Scientist: The target is a DUF1488 domain-containing protein from Bradyrhizobium: MDGFKIKIARIEIISPNERGEDLRLAFQFESDQTSFSLPVFLNSREFDDTEVVEVARSKLYEVFRQLCDQCKVWQLSDDERRKLASINARPAS
The starting binder is a nanobody: QVQLVESGGGLVQAGGSLRLSCAASGFTISDYDMAWYRQAPGKEREWVAAIDPDGSSKKYADSVKGRFTISRDNAKNTVYLQMNSLKPEDTAVYYCYVVLLRRYWGQGTQVTVSA

Modelled complex:
């Protein structure tokens, strides 16, 4: 697994939400196995000279860390993986 | 160097109109969302209006809908805010805003609406 290509399609100025977030950055993630897009919302008043992309990436890191922890129980056991490999089948994607 | 320079502010009576301009230099606005914010004395800066790169999508704060119109002239590298039916509550410094790698604000232009 060679990781993801990550790009930002657009930085949009939006009507502030209840948290005062007025910026929307659309991140696009692409790998051999999957692709998806995630919006990151920022409050432009909560950071100074830090580049917007760096702030958004820091927020995304925390999101991915939490998701990784939550998905730990989705892993197949070693025995389950061996059974799937023996019938030469890949899990349905 | 990225600069945003606002103009067109001033003193106006309630019910009056003003047109603000924001001249941009150091970048071409045609690729970017642009916005107006305002800050009244003792208050936090608040979002007023935003416009997408080709001007096809315009968004407004509820407090100014129907009274203010944001527009852009990409050939002149300029953004406008037409303010009609002005109220004393609209009294504020108005700022032009863009995000490139980082956020950029103009220096602001004062709008004062007298009763």
């Amino acid at each position: 697994m060679d990781g993801f290509k990550i790009k930002i399609a657009r930085i949009e100025i939006i009507s502030p939400n209840e948290r005062g977030e007025d910026l929307r950055l659309a991140f696009q993630f692409e790998s051999d196995q999957t692709s998806f897009s995630l919006p990151v919302f920022l409050n432009s008043r909560e950071f100074d000279d830090t580049e917007v992309v760096e702030v958004a990436r820091s927020k995304l890191y925390e999101v991915f860390r939490q998701l990784c922890d939550q998905c730990k129980v989705w892993q197949l056991s070693d025995d389950e993986r061996r059974k799937l490999a023996s019938i030469n089948a890949r899990p349905a994607s | 160097q990225v600069q945003l320079v606002e103009s067109g502010g001033g003193l106006v009576q309630a019910g009056g109109s003003l047109r603000l301009s924001c001249a941009a230099s150091g970048f071409t606005i045609s690729d970017y969302d642009m916005a107006w914010y305002r800050q009244a004395p003792g208050k936090e800066r608040e979002w007023v209006a935003a416009i997408d790169p080709d001007g096809s999508s315009k968004k407004y704060a509820d407090s100014v809908k129907g009274r203010f119109t944001i527009s852009r002239d990409n050939a002149k590298n300029t953004v406008y805010l037409q303010m009609n039916s002005l109220k004393p509550e609209d009294t504020a410094v108005y700022y032009c805003y863009v995000v490139l790698l980082r956020r950029y604000w103009g220096q602001g232009t004062q709008v004062t609406v007298s009763a």
Where do they meet?

Colleague: Mostly on target loops, from Arg10 to Pro16 and between Ser44 and Glu51, plus strand residues Asp22 and Leu23 and helical Val52 and Val53. Numbering is sequential along each chain. All structures and outcomes here come from computation, not experiment.

Scientist: Each step mutates the parent, the best nanobody so far. Take P53T+V99L. In the binder, CDR2's Pro53 grazes the target's Arg10, while CDR3's Val99 packs against the target's Ile11, Leu23 and Val52. What is the impact on binding?

Colleague: Strongly negative, by prediction, with no reliable pose. Leucine may crowd that hydrophobic patch, or losing proline may loosen CDR2.

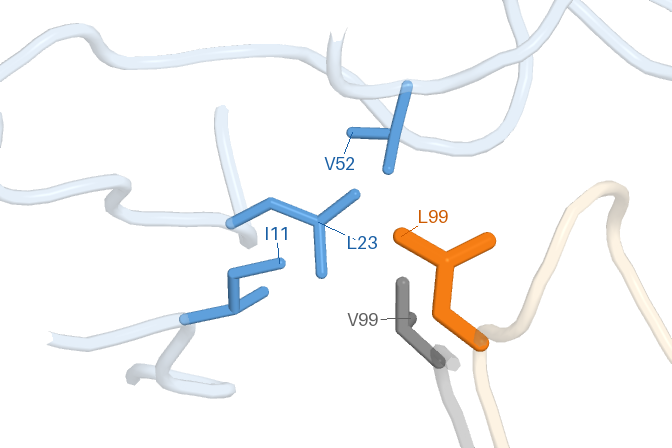
V99L beside target Ile11, Leu23 and Val52, with the old side chain gray, the new orange and target residues blue. Throughout, dashed lines are the polar contacts of just the one model drawn; the text counts only contacts that most of the models share.

Scientist: P53W+R102G changes Pro53 along with CDR3's Arg102, which skims target residues Asp49 to Val52. Weaker than the parent, or stronger?

Colleague: Much weaker, the prediction says, and no convincing complex forms. Such light contacts explain little, so altered loop shape is a possibility.

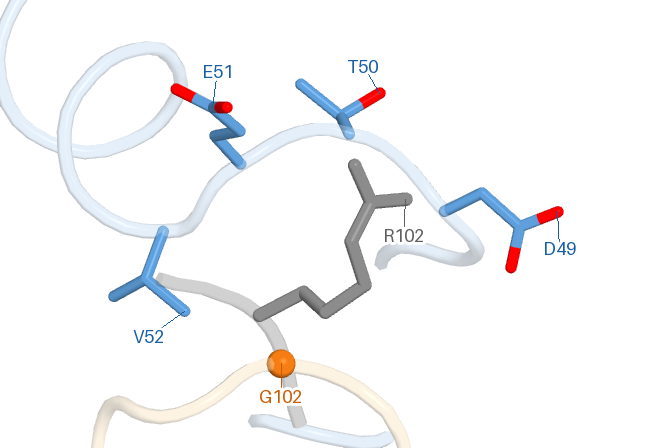
R102G overlaid on the parent's pose, near target Asp49 to Val52.

Scientist: D33Y+V99L pairs the leucine with a CDR1 mutation. Asp33 forms a salt bridge with the target's Arg10, lies against Glu12 and Ile13, and hydrogen-bonds to Ile13's backbone. Does this weaken binding?

Colleague: Yes, severely in the model, leaving no dependable pose. Tyrosine might relieve repulsion from Glu12, but cannot keep the salt bridge. Leucine could also contribute.

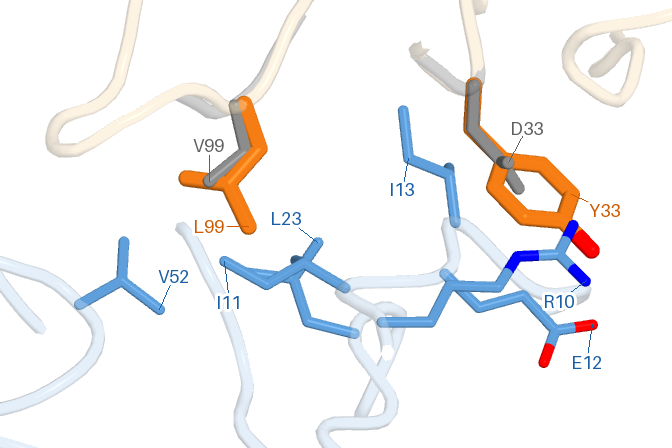
D33Y+V99L overlaid on the parent's pose, with target Arg10 to Ile13, Leu23 and Val52.

Scientist: How would you describe P53K+V99I, at the same proline and valine?

Colleague: Very negative, as computed, and its placement is uncertain. Lysine could repel the target's Arg10, and even isoleucine's extra carbon may not fit.

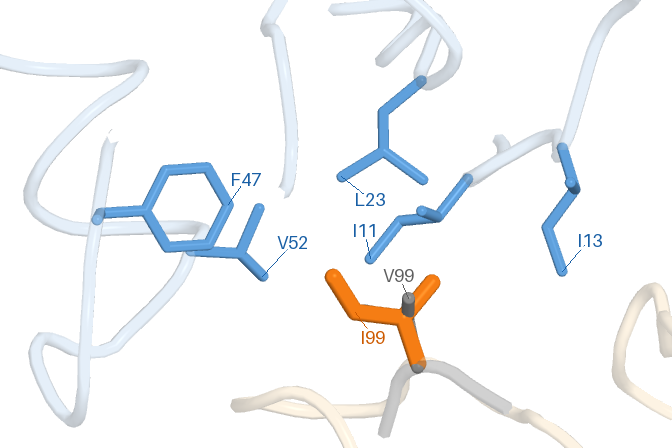
V99I among target Ile11, Ile13, Leu23, Phe47 and Val52.

Scientist: Would P53W+R102S, replacing those two lightly touching residues, bind weaker or stronger?

Colleague: Far weaker is the expectation, with no trustworthy pose. Serine does not rescue what glycine couldn't; the shared tryptophan or the lost positive charge may be responsible.

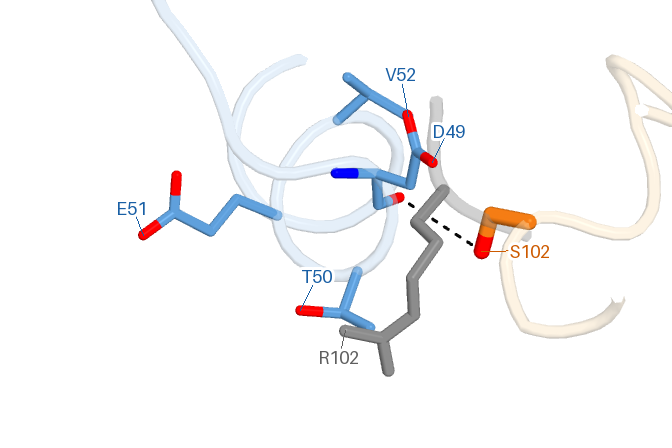
R102S near target Asp49 to Val52.

Scientist: Does D52W+V99L weaken binding? The binder's Asp52, in CDR2, only brushes the target's Arg10.

Colleague: Yes, the predicted loss is large, and docking is unresolved. Leucine 99 recurs in poor variants, though swapping an acid for bulky tryptophan near arginine could hurt too.

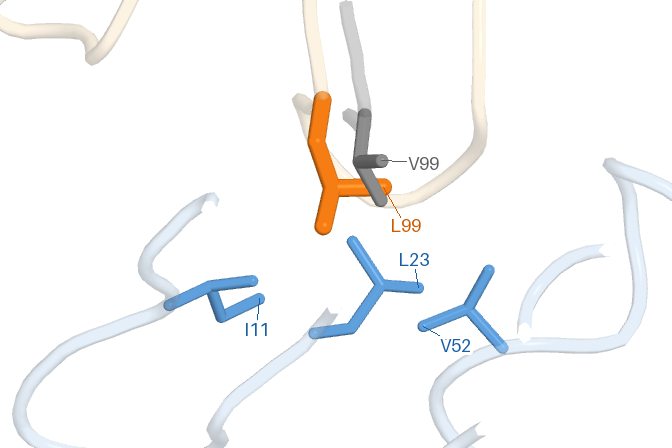
V99L facing target Ile11, Leu23 and Val52.

Scientist: A50M+P53E alters Pro53 and CDR2's Ala50, which rests on the target's Ile13. Its impact?

Colleague: Heavily negative in the calculation, without a credible pose. Glutamate could complement Arg10, but methionine may lack room, and proline's rigidity is gone.

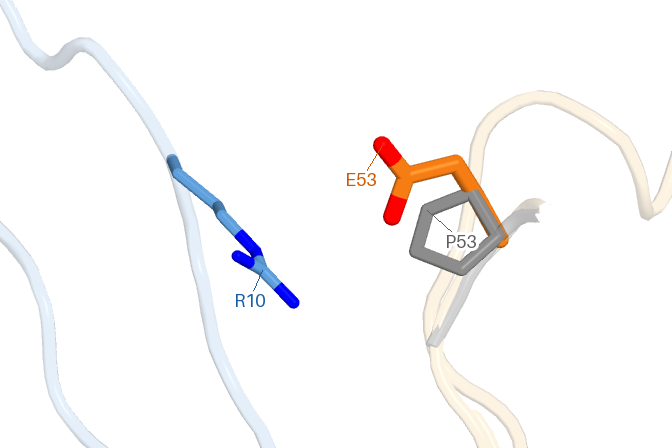
P53E overlaid on the parent's pose, near target Arg10.

Scientist: M34Y+R102K changes Arg102 and CDR1's Met34, which hardly reaches the target's Ile13. Weaker or stronger?

Colleague: Weaker, by prediction. Tyr34 still grazes Ile13, and Lys102 skims Asp49, Glu51 and Val52, so contacts offer little explanation. Position 34 usually points into a nanobody's core, where tyrosine may fit badly.

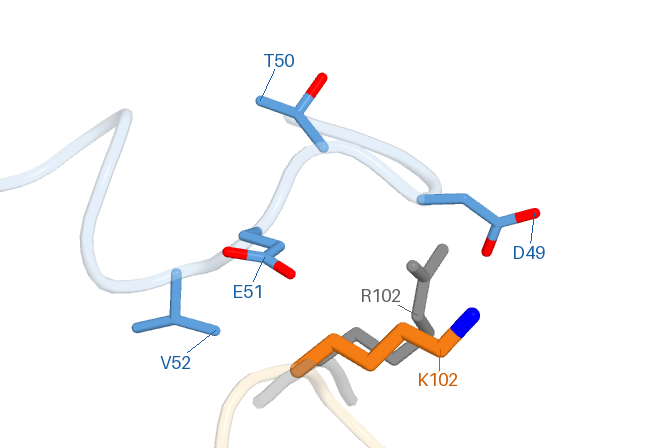
R102K beside target Asp49 to Val52.

Scientist: Does A35S+R102F weaken binding? Alongside Arg102, it replaces CDR1's Ala35, which packs against the target's Ile13.

Colleague: Yes, greatly, the model suggests, and it finds no secure pose. Serine brings a hydroxyl to a greasy contact, while phenylalanine removes a positive charge near acidic residues; either could cost.

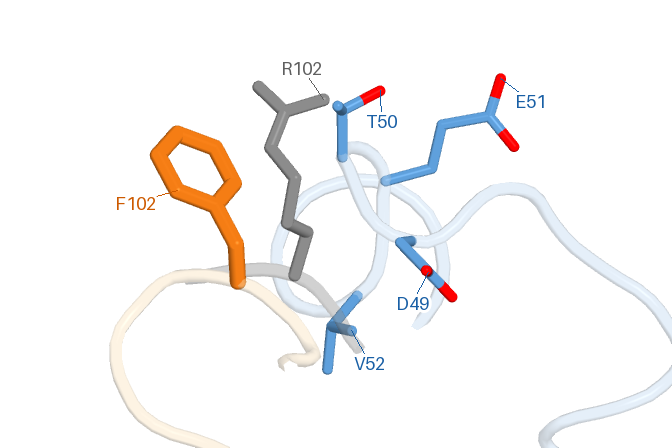
R102F near target Asp49 to Val52.

Scientist: And the effect of A35S+P53W, at the positions beside the target's Ile13 and Arg10?

Colleague: Sharply negative, as predicted, with no settled arrangement. Both mutations appear in other poor pairs, but neither appears alone, so blame stays unassigned.

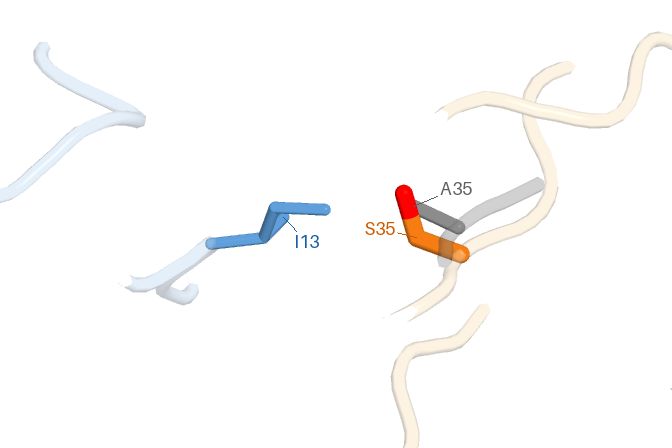
A35S next to target Ile13.

Scientist: A35F+R103T changes Ala35 and CDR3's Arg103. That arginine hydrogen-bonds to the target's Ser44 and Phe47 backbones, lies against Phe47 and salt-bridges Asp48. Weaker or stronger?

Colleague: Much weaker in the model, which cannot place it reliably. Phenylalanine may collide with Ile13, and threonine is probably too short for those backbone bonds.

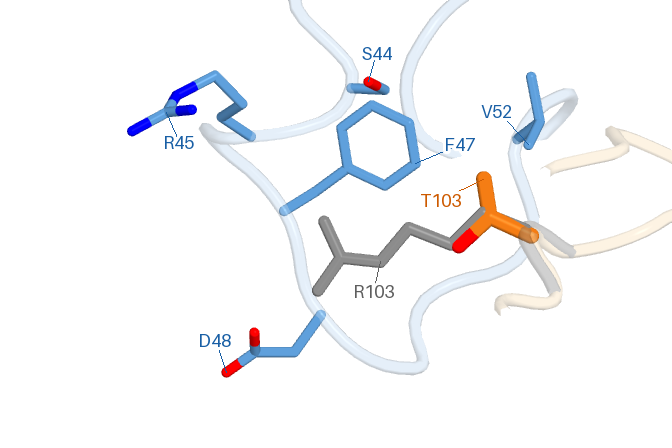
R103T overlaid on the parent's pose, near target Ser44, Phe47 and Asp48.

Scientist: Y97F+L101Q falls within CDR3. Tyr97 packs on the target's Ile13 and hydrogen-bonds to Ser44, while Leu101 makes a backbone-to-backbone hydrogen bond with Val52. Does this weaken binding?

Colleague: No, it is predicted to strengthen it, and becomes the parent. Phe97 loses the Ser44 bond but contacts both Ile13 and Leu23; Gln101 keeps the backbone bond. The binder's Tyr37 gains packing on the target's Asp22, and the two chains' Arg45 residues meet, while binder Lys59 loses its salt bridge to Glu12. A plain ring may suit this hydrophobic spot, though glutamine could share the credit.

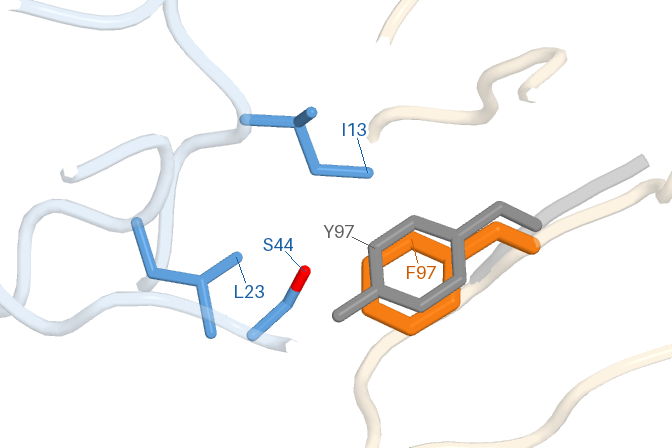
Y97F with target Ile13, Leu23 and Ser44.

Scientist: What is the impact of F97G+R103S? Phe97 covers the target's Ile13 and Leu23, and Arg103 now bonds to the Ser44, Phe47 and Asp48 backbones.

Colleague: Deeply negative, computationally, with no believable pose. Shrinking both probably leaves a hydrophobic gap and puts the backbone out of reach.

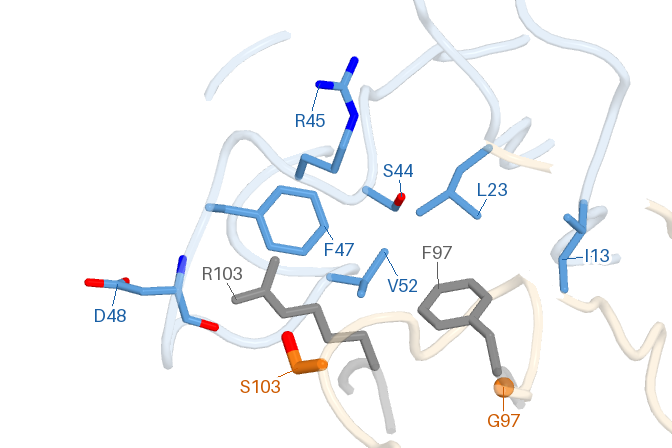
F97G+R103S overlaid on the parent's pose, with target Ile13, Leu23, Ser44, Phe47 and Asp48.

Scientist: D33Y+F97I replaces that ring and the aspartate paired with the target's Arg10. Weaker or stronger?

Colleague: Far weaker, we should expect; no pose is convincing. The salt bridge cannot survive, and branched isoleucine may substitute poorly for a flat ring.

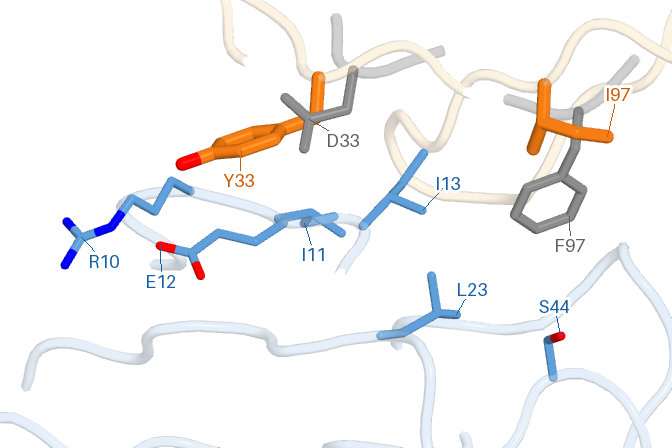
D33Y+F97I with target Arg10 to Ile13, Leu23 and Ser44.

Scientist: Does D33S+Q101E weaken binding? It changes the same aspartate, plus Gln101, whose backbone bonds to the target's Val52.

Colleague: Yes, in the prediction. Ser33 still touches Ile13 but loses the salt bridge and hydrogen bond, and the Arg45 pair separates. Glu101 keeps its backbone bond, though its charge may be unwelcome near the target's Glu51.

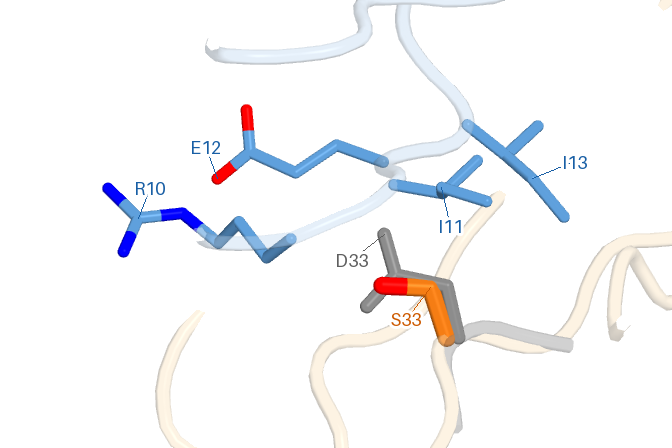
D33S beside target Arg10 to Ile13.

Scientist: How about V99G+R103Q, at the valine in the target's hydrophobic patch and the arginine against Phe47 and Asp48?

Colleague: The computed effect is strongly negative. Gly99 merely brushes Ile11, losing Leu23 and Val52. Gln103 keeps the Ser44 and Phe47 backbone bonds but loses Asp48. Binder Trp47 leaves the target's Ile14, and the Arg45 contact goes. The emptied patch seems the likelier cause.

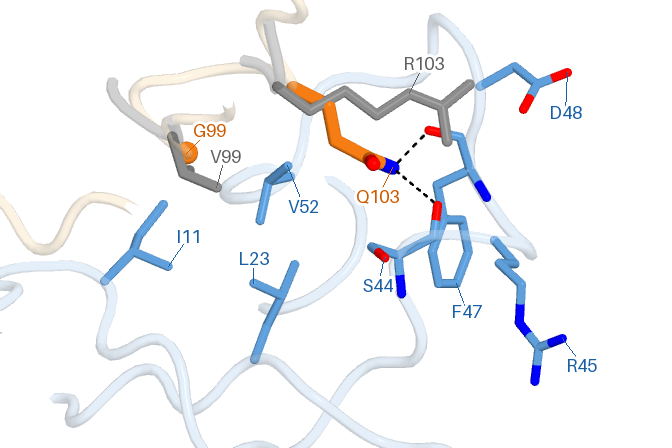
V99G+R103Q with target Ile11, Leu23, Ser44, Phe47, Asp48 and Val52.

Scientist: In R102K+R103K, Arg102 starts out packed on the target's Glu51, and Arg103 bonded to those three backbones. Weaker or stronger?

Colleague: Stronger, by prediction, so it is kept. Lys102 only skims Asp49 to Val52, while binder Gln101 now packs on Glu51. Lys103 bonds to and packs against Ser44 and Phe47, giving up Asp48, and the Arg45 contact disappears. Contacts don't clearly explain the gain; slimmer positive side chains may suit this acidic loop. R102K also appears in the poorer M34Y variant, which casts suspicion on that tyrosine.

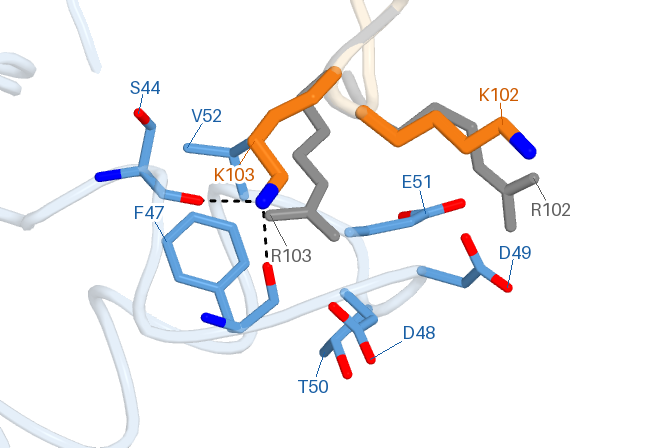
R102K+R103K beside target Ser44 and Phe47 to Val52.

Scientist: Which design comes out best overall?

Colleague: The one carrying Y97F+L101Q+R102K+R103K. It is predicted to bind far better than the start, with moderate confidence in its interface: QVQLVESGGGLVQAGGSLRLSCAASGFTISDYDMAWYRQAPGKEREWVAAIDPDGSSKKYADSVKGRFTISRDNAKNTVYLQMNSLKPEDTAVYYCFVVLQKKYWGQGTQVTVSA

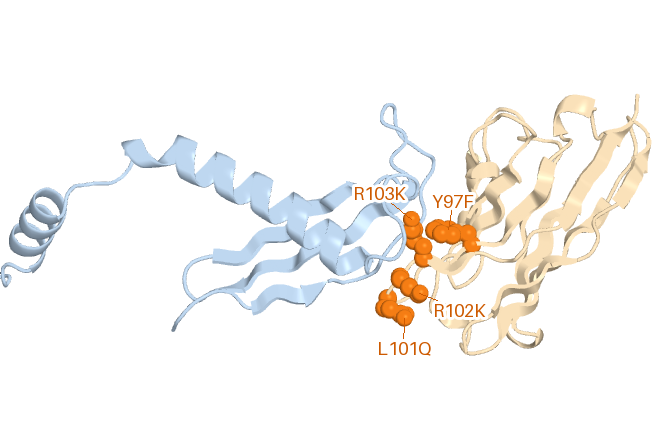
The final complex, target pale blue and binder pale orange, with changed side chains as orange spheres.

Scientist: So what does this target want from a binder?

Colleague: The predictions favor a close hydrophobic fit with polar anchors around it. Phe97 and Val99 cover the target's Ile11, Ile13, Leu23 and Val52, with small Ala35 and Ala50 against Ile13. Acidic Asp33 pairs with Arg10. In the framework, Trp47 lies on the target's Ile14 to Pro16, Tyr37 bonds to Asp22, and Glu44 pairs with Arg45.

Along the target's acidic loop, they favor neutral glutamine at binder position 101, with its backbone bond to Val52, and lysines at 102 and 103, the latter reaching the Ser44 and Phe47 backbones.

They disfavor resizing Val99, losing the ring at 97 or the acid at 33, replacing Pro53 or the two alanines, and shortening 103. Because every mutation comes in a pair, these single-position preferences remain inferences.